# Side-chain replacements in a minibinder against a mycobacterial decarboxylase

The target is an oxo-4-hydroxy-4-carboxy-5-ureidoimidazoline decarboxylase domain-containing protein from an unclassified Mycobacterium.

Target sequence: MHQGVGLEAYNALPLRRAVHAVYECCYSVVLATDLAGGRPYADHDALLRRADALLFSLGEVSIDRLLQAYPHMAECPPGAVSMVRAELARINRARLERMLGPEGGFYNW

Starting binder: MSEENVRRIRAAHDELEAAVNAGASPEEIDDKDDALFNVALDIYRENPRIADDDQFQAIARAALRIPDPREMVATIKRLLQ

Computed backbone of the complex, before any changes:
Amino acid sequence: MHQGVGLEAYNALPLRRAVHAVYECCYSVVLATDLAGGRPYADHDALLRRADALLFSLGEVSIDRLLQAYPHMAECPPGAVSMVRAELARINRARLERMLGPEGGFYNW
Amino acid sequence: MSEENVRRIRAAHDELEAAVNAGASPEEIDDKDDALFNVALDIYRENPRIADDDQFQAIARAALRIPDPREMVATIKRLLQ
């Protein structure tokens, strides 16, 4: 049984498809464009570290726009900004890992 | 968004719209969609601050999220006005 696209296949996608795939994980045009533009990635950790770096480089306006996809977090007090970024990073990592599938890129039953 | 960048996006959008309205093959529609994507990408790379522009963001989201090509081109057309 096969889950996820695999890192090698992701690195080989046409840029538009690579951007679309990340956008479905993170809901950020900027993050998706810049992450896909940084291909190829040597391993899952390289991709995930880059995604974290991009998220944490987003300004407050960009984070507020992103939070429209997560209304439960948009109600957080201003003093909780670091917690919001940490939670977004956790969500993004989980979704990106699911998009990539297991390291090694292939499963059988 | 600047008038020049609106014209660039509109040109690619109008070609995609024409293909969609003509009932073009999925391959031709995909090629025109790719051309629109590349125009938006060029604009972003020329000026990354465009990511702060609400019109640009709305167009980019419509192109990425709306699966029905007819609905997508109609939405982008409204956003270009």

All structures here are predicted, and every binding outcome is computed from them rather than measured.

## Round 1: Asp30→Tyr

Binder Asp30, in helix 2, forms salt bridges with target Arg16 and Arg17. How does Asp30→Tyr change predicted affinity?

Prediction: It probably lowers it sharply.

No reliable bound structure emerges. A neutral ring likely cannot stand in for an acid beside two positive charges.

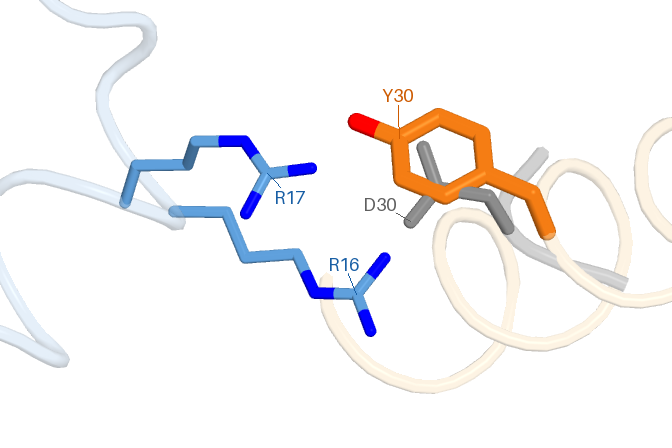
Asp30→Tyr by target Arg16 and Arg17, with the old side chain gray, the new one orange and target residues blue. The close-ups each come from a single predicted structure, whose polar contacts are dashed; the text goes by what most predictions agree on, which may be fewer bonds.

## Round 2: Ala60→Glu/Leu64→Phe

In binder helix 4, Ala60 rests against target Val29, and Leu64 against target His20 and Tyr23. Does Ala60→Glu/Leu64→Phe compromise recognition?

Prediction: Yes, severely.

The binder cannot be placed with confidence. Either the new charge or the bulkier ring could disrupt this largely nonpolar patch.

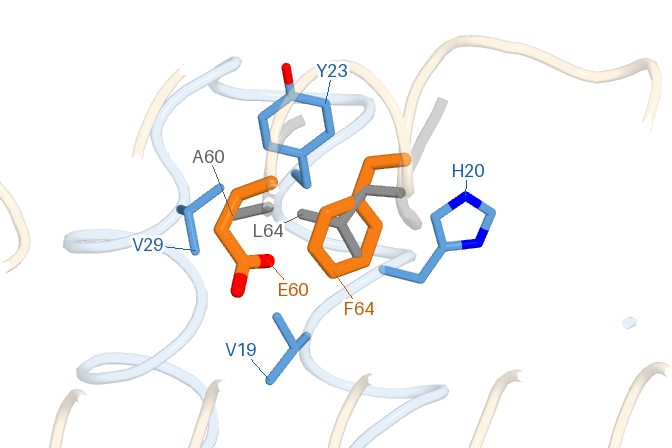
Ala60→Glu/Leu64→Phe with target Val19, His20, Tyr23 and Val29.

## Round 3: Asp34→Trp

Binder Asp34, in helix 2, pairs with the charge of target Arg16. Does Asp34→Trp improve binding?

Prediction: No, it is a large regression.

The complex has no dependable arrangement, plausibly because a salt bridge is lost.

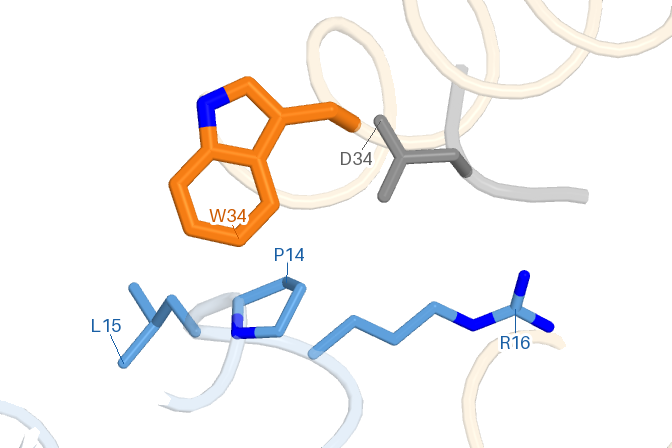
Asp34→Trp near target Pro14, Leu15 and Arg16.

## Round 4: Leu41→Val

Binder Leu41, in helix 2, only grazes target Leu15 and Thr33. How does Leu41→Val change modelled affinity?

Prediction: It probably raises it, making this the running best.

Valine packs against both residues, and that closer nonpolar fit may explain the gain. Binder Arg61 also gains a hydrogen bond to target Tyr23, though binder Phe37 and Ala60 lose some packing.

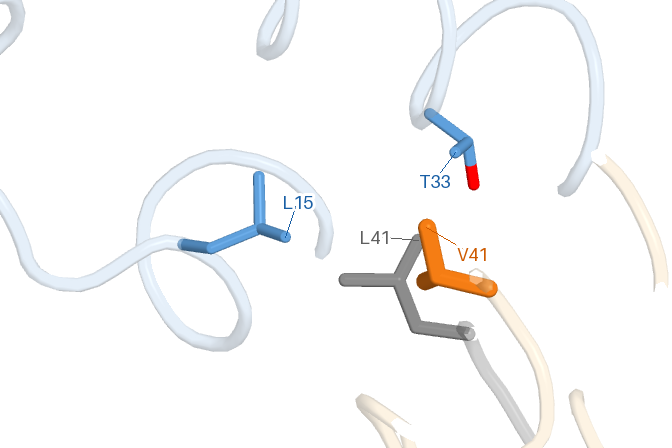
Leu41→Val with target Leu15 and Thr33.

## Round 5: Tyr44→Phe

Binder Tyr44, in helix 2, lies against target Val30, Thr33 and Asp34, hydrogen-bonding to the last. Does Tyr44→Phe compromise recognition?

Prediction: Yes, badly.

No convincing complex forms. Phenylalanine lacks only the hydroxyl, which suggests that a polar tip matters here.

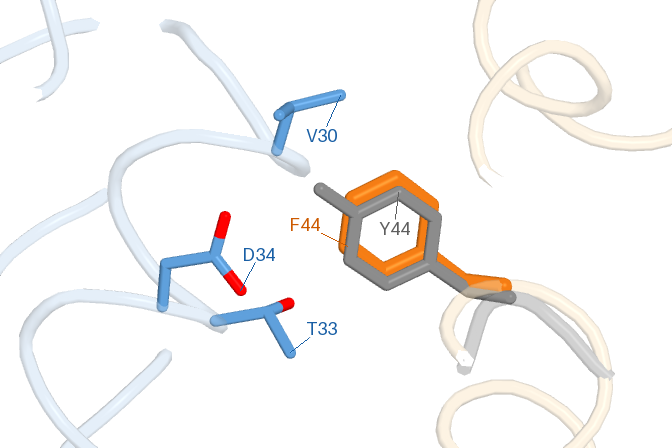
Tyr44→Phe beside target Val30, Thr33 and Asp34.

## Round 6: Leu64→Ile

Binder Leu64 nestles against target Val19, His20 and Tyr23. Is Leu64→Ile an improvement in binding?

Prediction: No, a regression.

Isoleucine keeps those partners and adds target Val29, while binder Asp34 loses its packing against target Arg16. The contacts offer no clear explanation, though isoleucine's branch near the backbone may suit this helix less well.

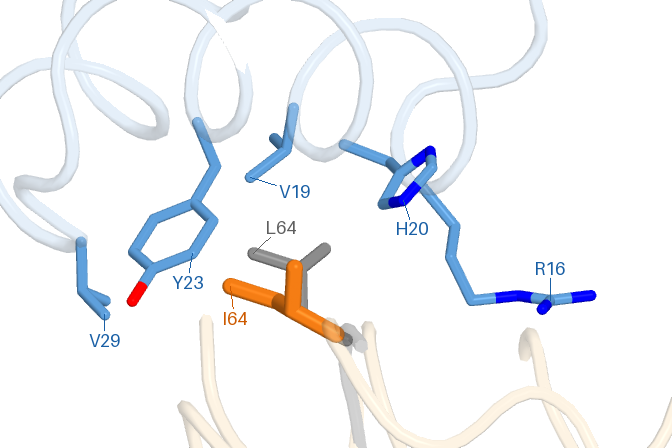
Leu64→Ile among target Arg16, Val19, His20, Tyr23 and Val29.

## Round 7: Arg45→Met

Binder Arg45, in helix 2, just brushes target Gly37. How does Arg45→Met change expected affinity?

Prediction: It probably lowers it greatly.

The binder's placement becomes uncertain, which so faint a contact does not explain. Arginine might support the binder's own fold.

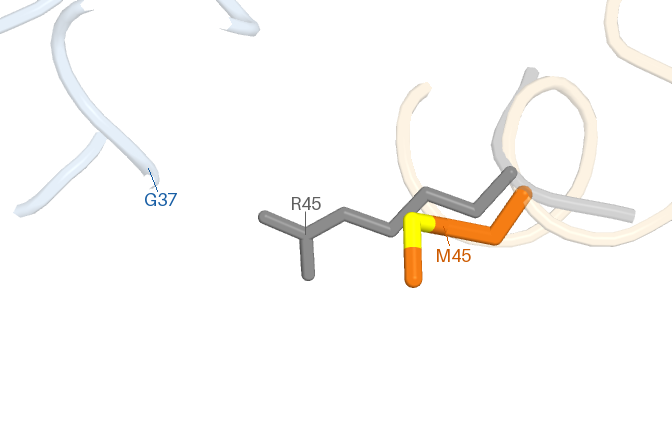
Arg45→Met, overlaid on the earlier design's pose, near target Gly37.

## Round 8: Ala63→Trp

Binder Ala63, in helix 4, scarcely reaches target Arg16. Does Ala63→Trp compromise recognition?

Prediction: Yes, recognition suffers.

Tryptophan presses against target Arg16 and His20, but binder Val41 loses its hold on target Leu15 and Thr33. The large ring may shift the binder at the expense of helix 2.

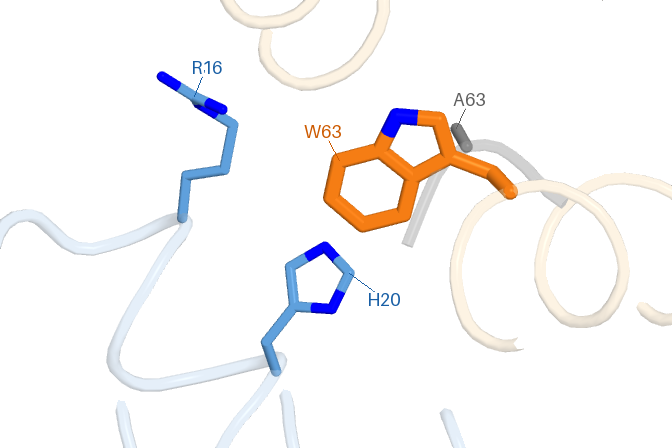
Ala63→Trp beside target Arg16 and His20.

## Round 9: Asn38→Phe

Binder Asn38, in helix 2, lightly touches target Leu15. Does Asn38→Phe improve binding?

Prediction: No, it is a major step back.

The ring packs against target Leu15, while binder Val41 loses that contact and binder Tyr44 loses target Thr33. Phenylalanine seems to crowd out useful neighbours.

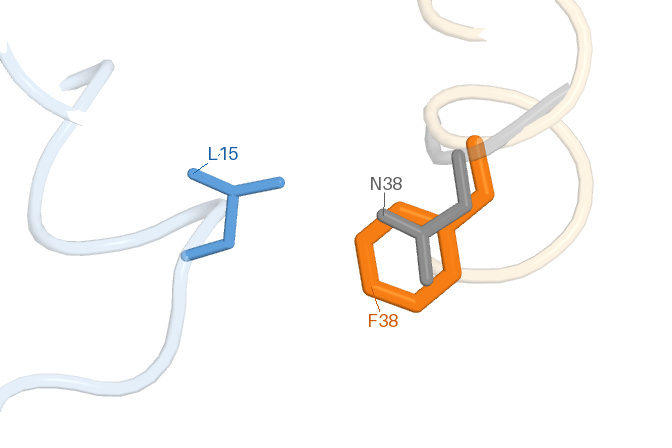
Asn38→Phe next to target Leu15.

## Round 10: Gln57→His

Binder Gln57, in helix 4, leans on target Arg65. How does Gln57→His change predicted affinity?

Prediction: It probably raises it, and His57 joins Val41 in the running best.

Histidine keeps that contact and also reaches target Val29, although binder Tyr44 loses target Val30. The flat ring may span its two partners better than glutamine can.

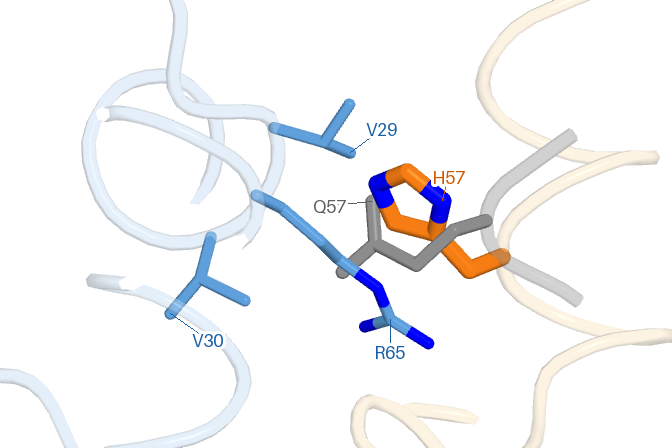
Gln57→His with target Val29, Val30 and Arg65.

## Round 11: Asp34→Ile/Leu64→Phe

Binder Asp34 makes a salt bridge with target Arg16, and binder Leu64 meets target Val19, His20 and Tyr23. Does Asp34→Ile/Leu64→Phe compromise recognition?

Prediction: Yes, heavily.

Isoleucine hardly reaches target Arg16, and binder Asp30 loses its bridge to target Arg17. Phenylalanine packs against target Val19 and Val29 but not Tyr23. Lost charge pairing and altered packing could both contribute.

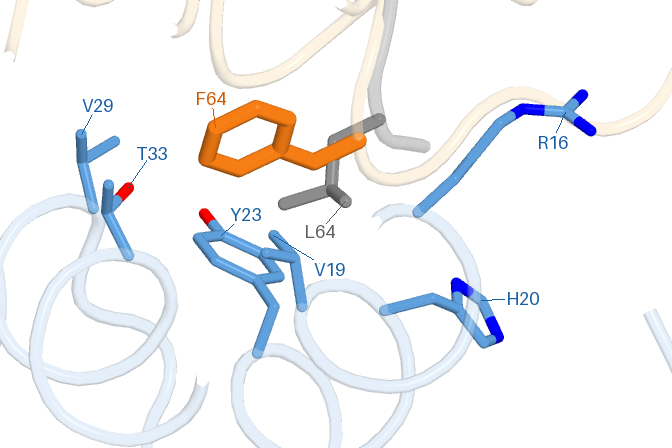
Leu64→Phe amid target Val19, His20, Tyr23 and Val29.

## Round 12: Asp34→Ala/Val41→Glu

Binder Asp34 pairs with target Arg16, while binder Val41 sits against target Leu15 and Thr33. Is Asp34→Ala/Val41→Glu an improvement in binding?

Prediction: No, a large regression.

Alanine makes no lasting contact, and glutamate keeps only target Leu15. The effects cannot be separated, but every variant lacking binder Asp34 has fared far worse, which points to its salt bridge.

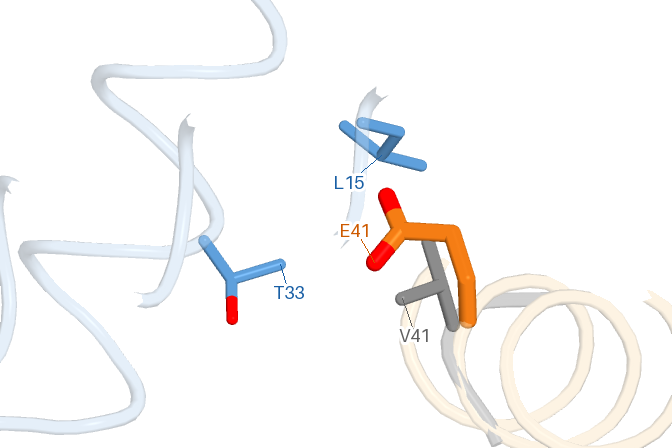
Val41→Glu by target Leu15 and Thr33.

## Round 13: Asp33→Ala/Arg61→Val

Binder Asp33, in helix 2, forms a salt bridge with target Arg16. Binder Arg61, in helix 4, hydrogen-bonds to target Tyr23 and touches target Val29. How does Asp33→Ala/Arg61→Val change computed affinity?

Prediction: It probably raises it, and both replacements enter the running best.

The new side chains only skim the target, but binder Ala63 gains a backbone hydrogen bond to target Arg16, and binder Leu64 now packs against that arginine too. Shorter side chains may let helix 4 settle differently, though neither replacement can be credited alone.

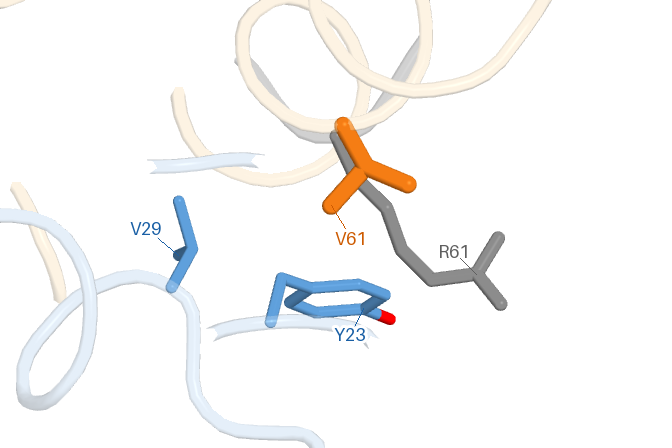
Arg61→Val near target Tyr23 and Val29.

## Round 14: Val41→Met

Binder Val41 still contacts target Leu15 and Thr33. Does Val41→Met compromise recognition?

Prediction: No, recognition is essentially unaffected, and valine stays.

Methionine keeps both partners. Reaching them with a nonpolar side chain appears to matter more than size.

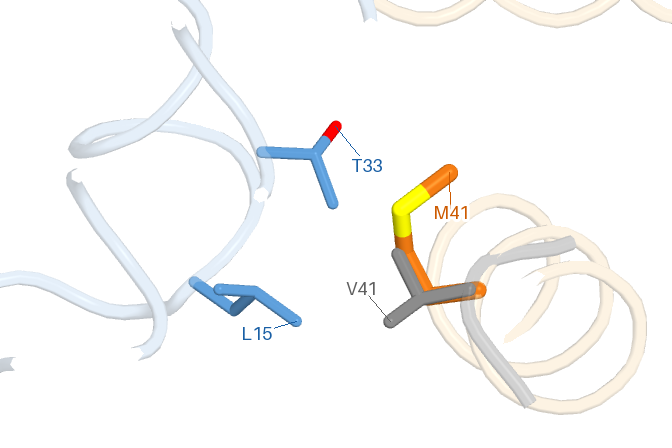
Val41→Met with target Leu15 and Thr33.

## Round 15: Phe37→Ser/Leu64→Gln

Binder Phe37, in helix 2, covers target Arg16 and Val19. Binder Leu64 touches both, plus target His20 and Tyr23. Does Phe37→Ser/Leu64→Gln improve binding?

Prediction: No, it is a regression.

Serine retains only target Arg16. Glutamine keeps target Val19 and hydrogen-bonds with target His20. The polar bonds probably fail to repay the lost hydrophobic packing, with each replacement's share unknown.

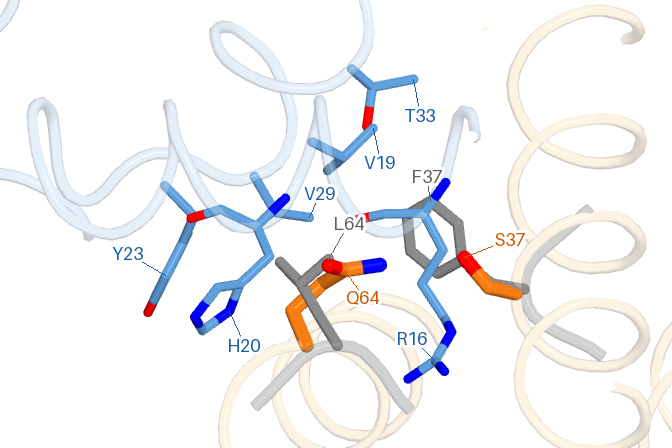
Phe37→Ser/Leu64→Gln around target Arg16, Val19, His20 and Tyr23.

## Round 16: Tyr44→Glu

Binder Tyr44 rests on target Thr33 and Asp34, hydrogen-bonding to the latter. How does Tyr44→Glu change modelled affinity?

Prediction: It probably lowers it.

Glutamate merely grazes target Val30 and Thr33. Although polar, it lacks the ring's packing surface and may be repelled by target Asp34.

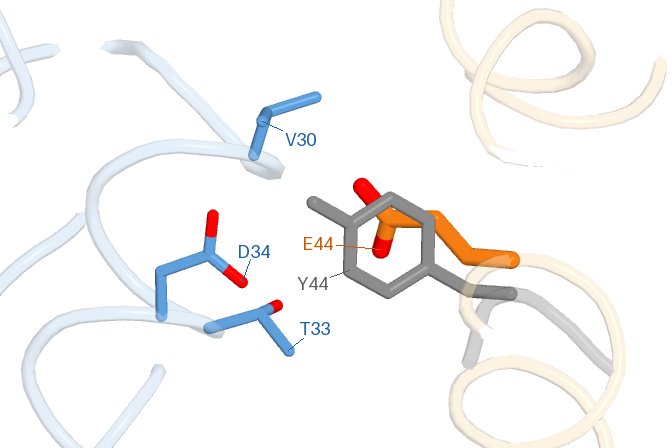
Tyr44→Glu beside target Val30, Thr33 and Asp34.

## Round 17: His57→Gln/Arg65→Phe

Binder His57 touches and now hydrogen-bonds to target Arg65. The binder's own Arg65, in helix 4, lies on target Tyr23 and forms a salt bridge with target Glu24. Does His57→Gln/Arg65→Phe compromise recognition?

Prediction: Yes, recognition weakens.

Glutamine still touches target Arg65, and phenylalanine meets target His20 and Tyr23, but both polar links disappear. Undoing round 10 plausibly contributes, and the new ring may too.

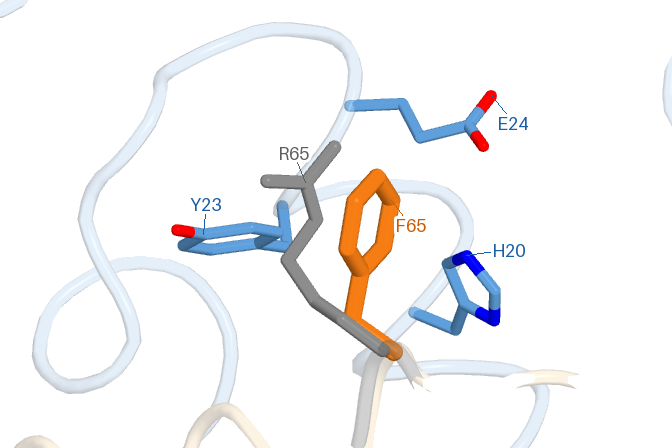
Binder Arg65→Phe with target His20, Tyr23 and Glu24.

## Round 18: His57→Ile/Arg65→Ala

Binder His57 engages target Arg65, and binder Arg65 engages target Tyr23 and Glu24. Is His57→Ile/Arg65→Ala an improvement in binding?

Prediction: No, binding is about the same, so the running best stands.

Isoleucine packs against target Val29 and Arg65, and alanine keeps target Tyr23. The bridge to target Glu24 is either dispensable or perhaps offset by new packing.

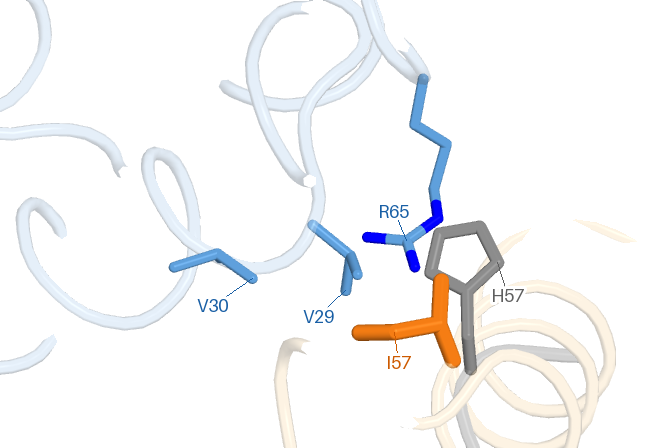
His57→Ile near target Val29, Val30 and Arg65.

## Round 19: Asn38→Thr

Binder Asn38 makes only glancing contact with target Leu15. How does Asn38→Thr change expected affinity?

Prediction: It probably leaves it unchanged, and asparagine stays.

Threonine has no steady target partner. Unlike phenylalanine, it is presumably small enough to leave its neighbours undisturbed.

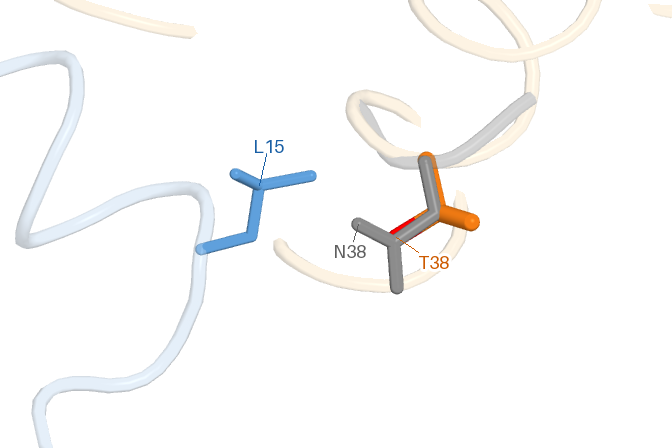
Asn38→Thr next to target Leu15.

## The overall best design

The round 13 design, carrying Asp33→Ala/Leu41→Val/Gln57→His/Arg61→Val, is predicted to bind far better than the start.

Final binder: MSEENVRRIRAAHDELEAAVNAGASPEEIDDKADALFNVAVDIYRENPRIADDDQFHAIAVAALRIPDPREMVATIKRLLQ

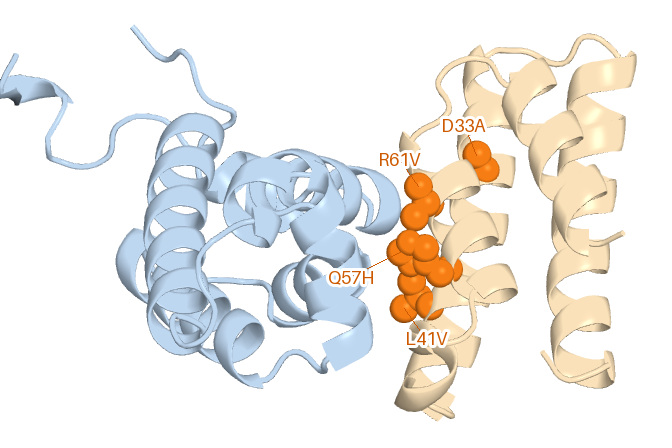
The final complex, with the target pale blue, the binder pale orange and side chains that differ from the start as orange spheres.

## What this target wants from a binder

The predictions favor acids at binder positions 30 and 34, both facing target Arg16, with the first also reaching target Arg17. The acid at binder position 33 can go, at least alongside Arg61→Val.

They also favor well-fitted hydrophobic packing: valine or methionine at binder position 41 against target Leu15 and Thr33, and leucine at position 64 against target Arg16, Val19, His20 and Tyr23, where even isoleucine does worse. Binder Phe37 adds to this patch, though it is never tested alone.

Around that core, the preferred design has Tyr44 hydrogen-bonding to target Asp34, and its Asp54 and His57 meeting target Arg65. Binder Arg45 appears worth keeping despite its minimal contact.

The predictions argue against bulky aromatics at binder positions 38 and 63, removing the hydroxyl of binder Tyr44, and making positions 37 and 64 polar together. On this target, a new contact seems a poor trade when it displaces established packing.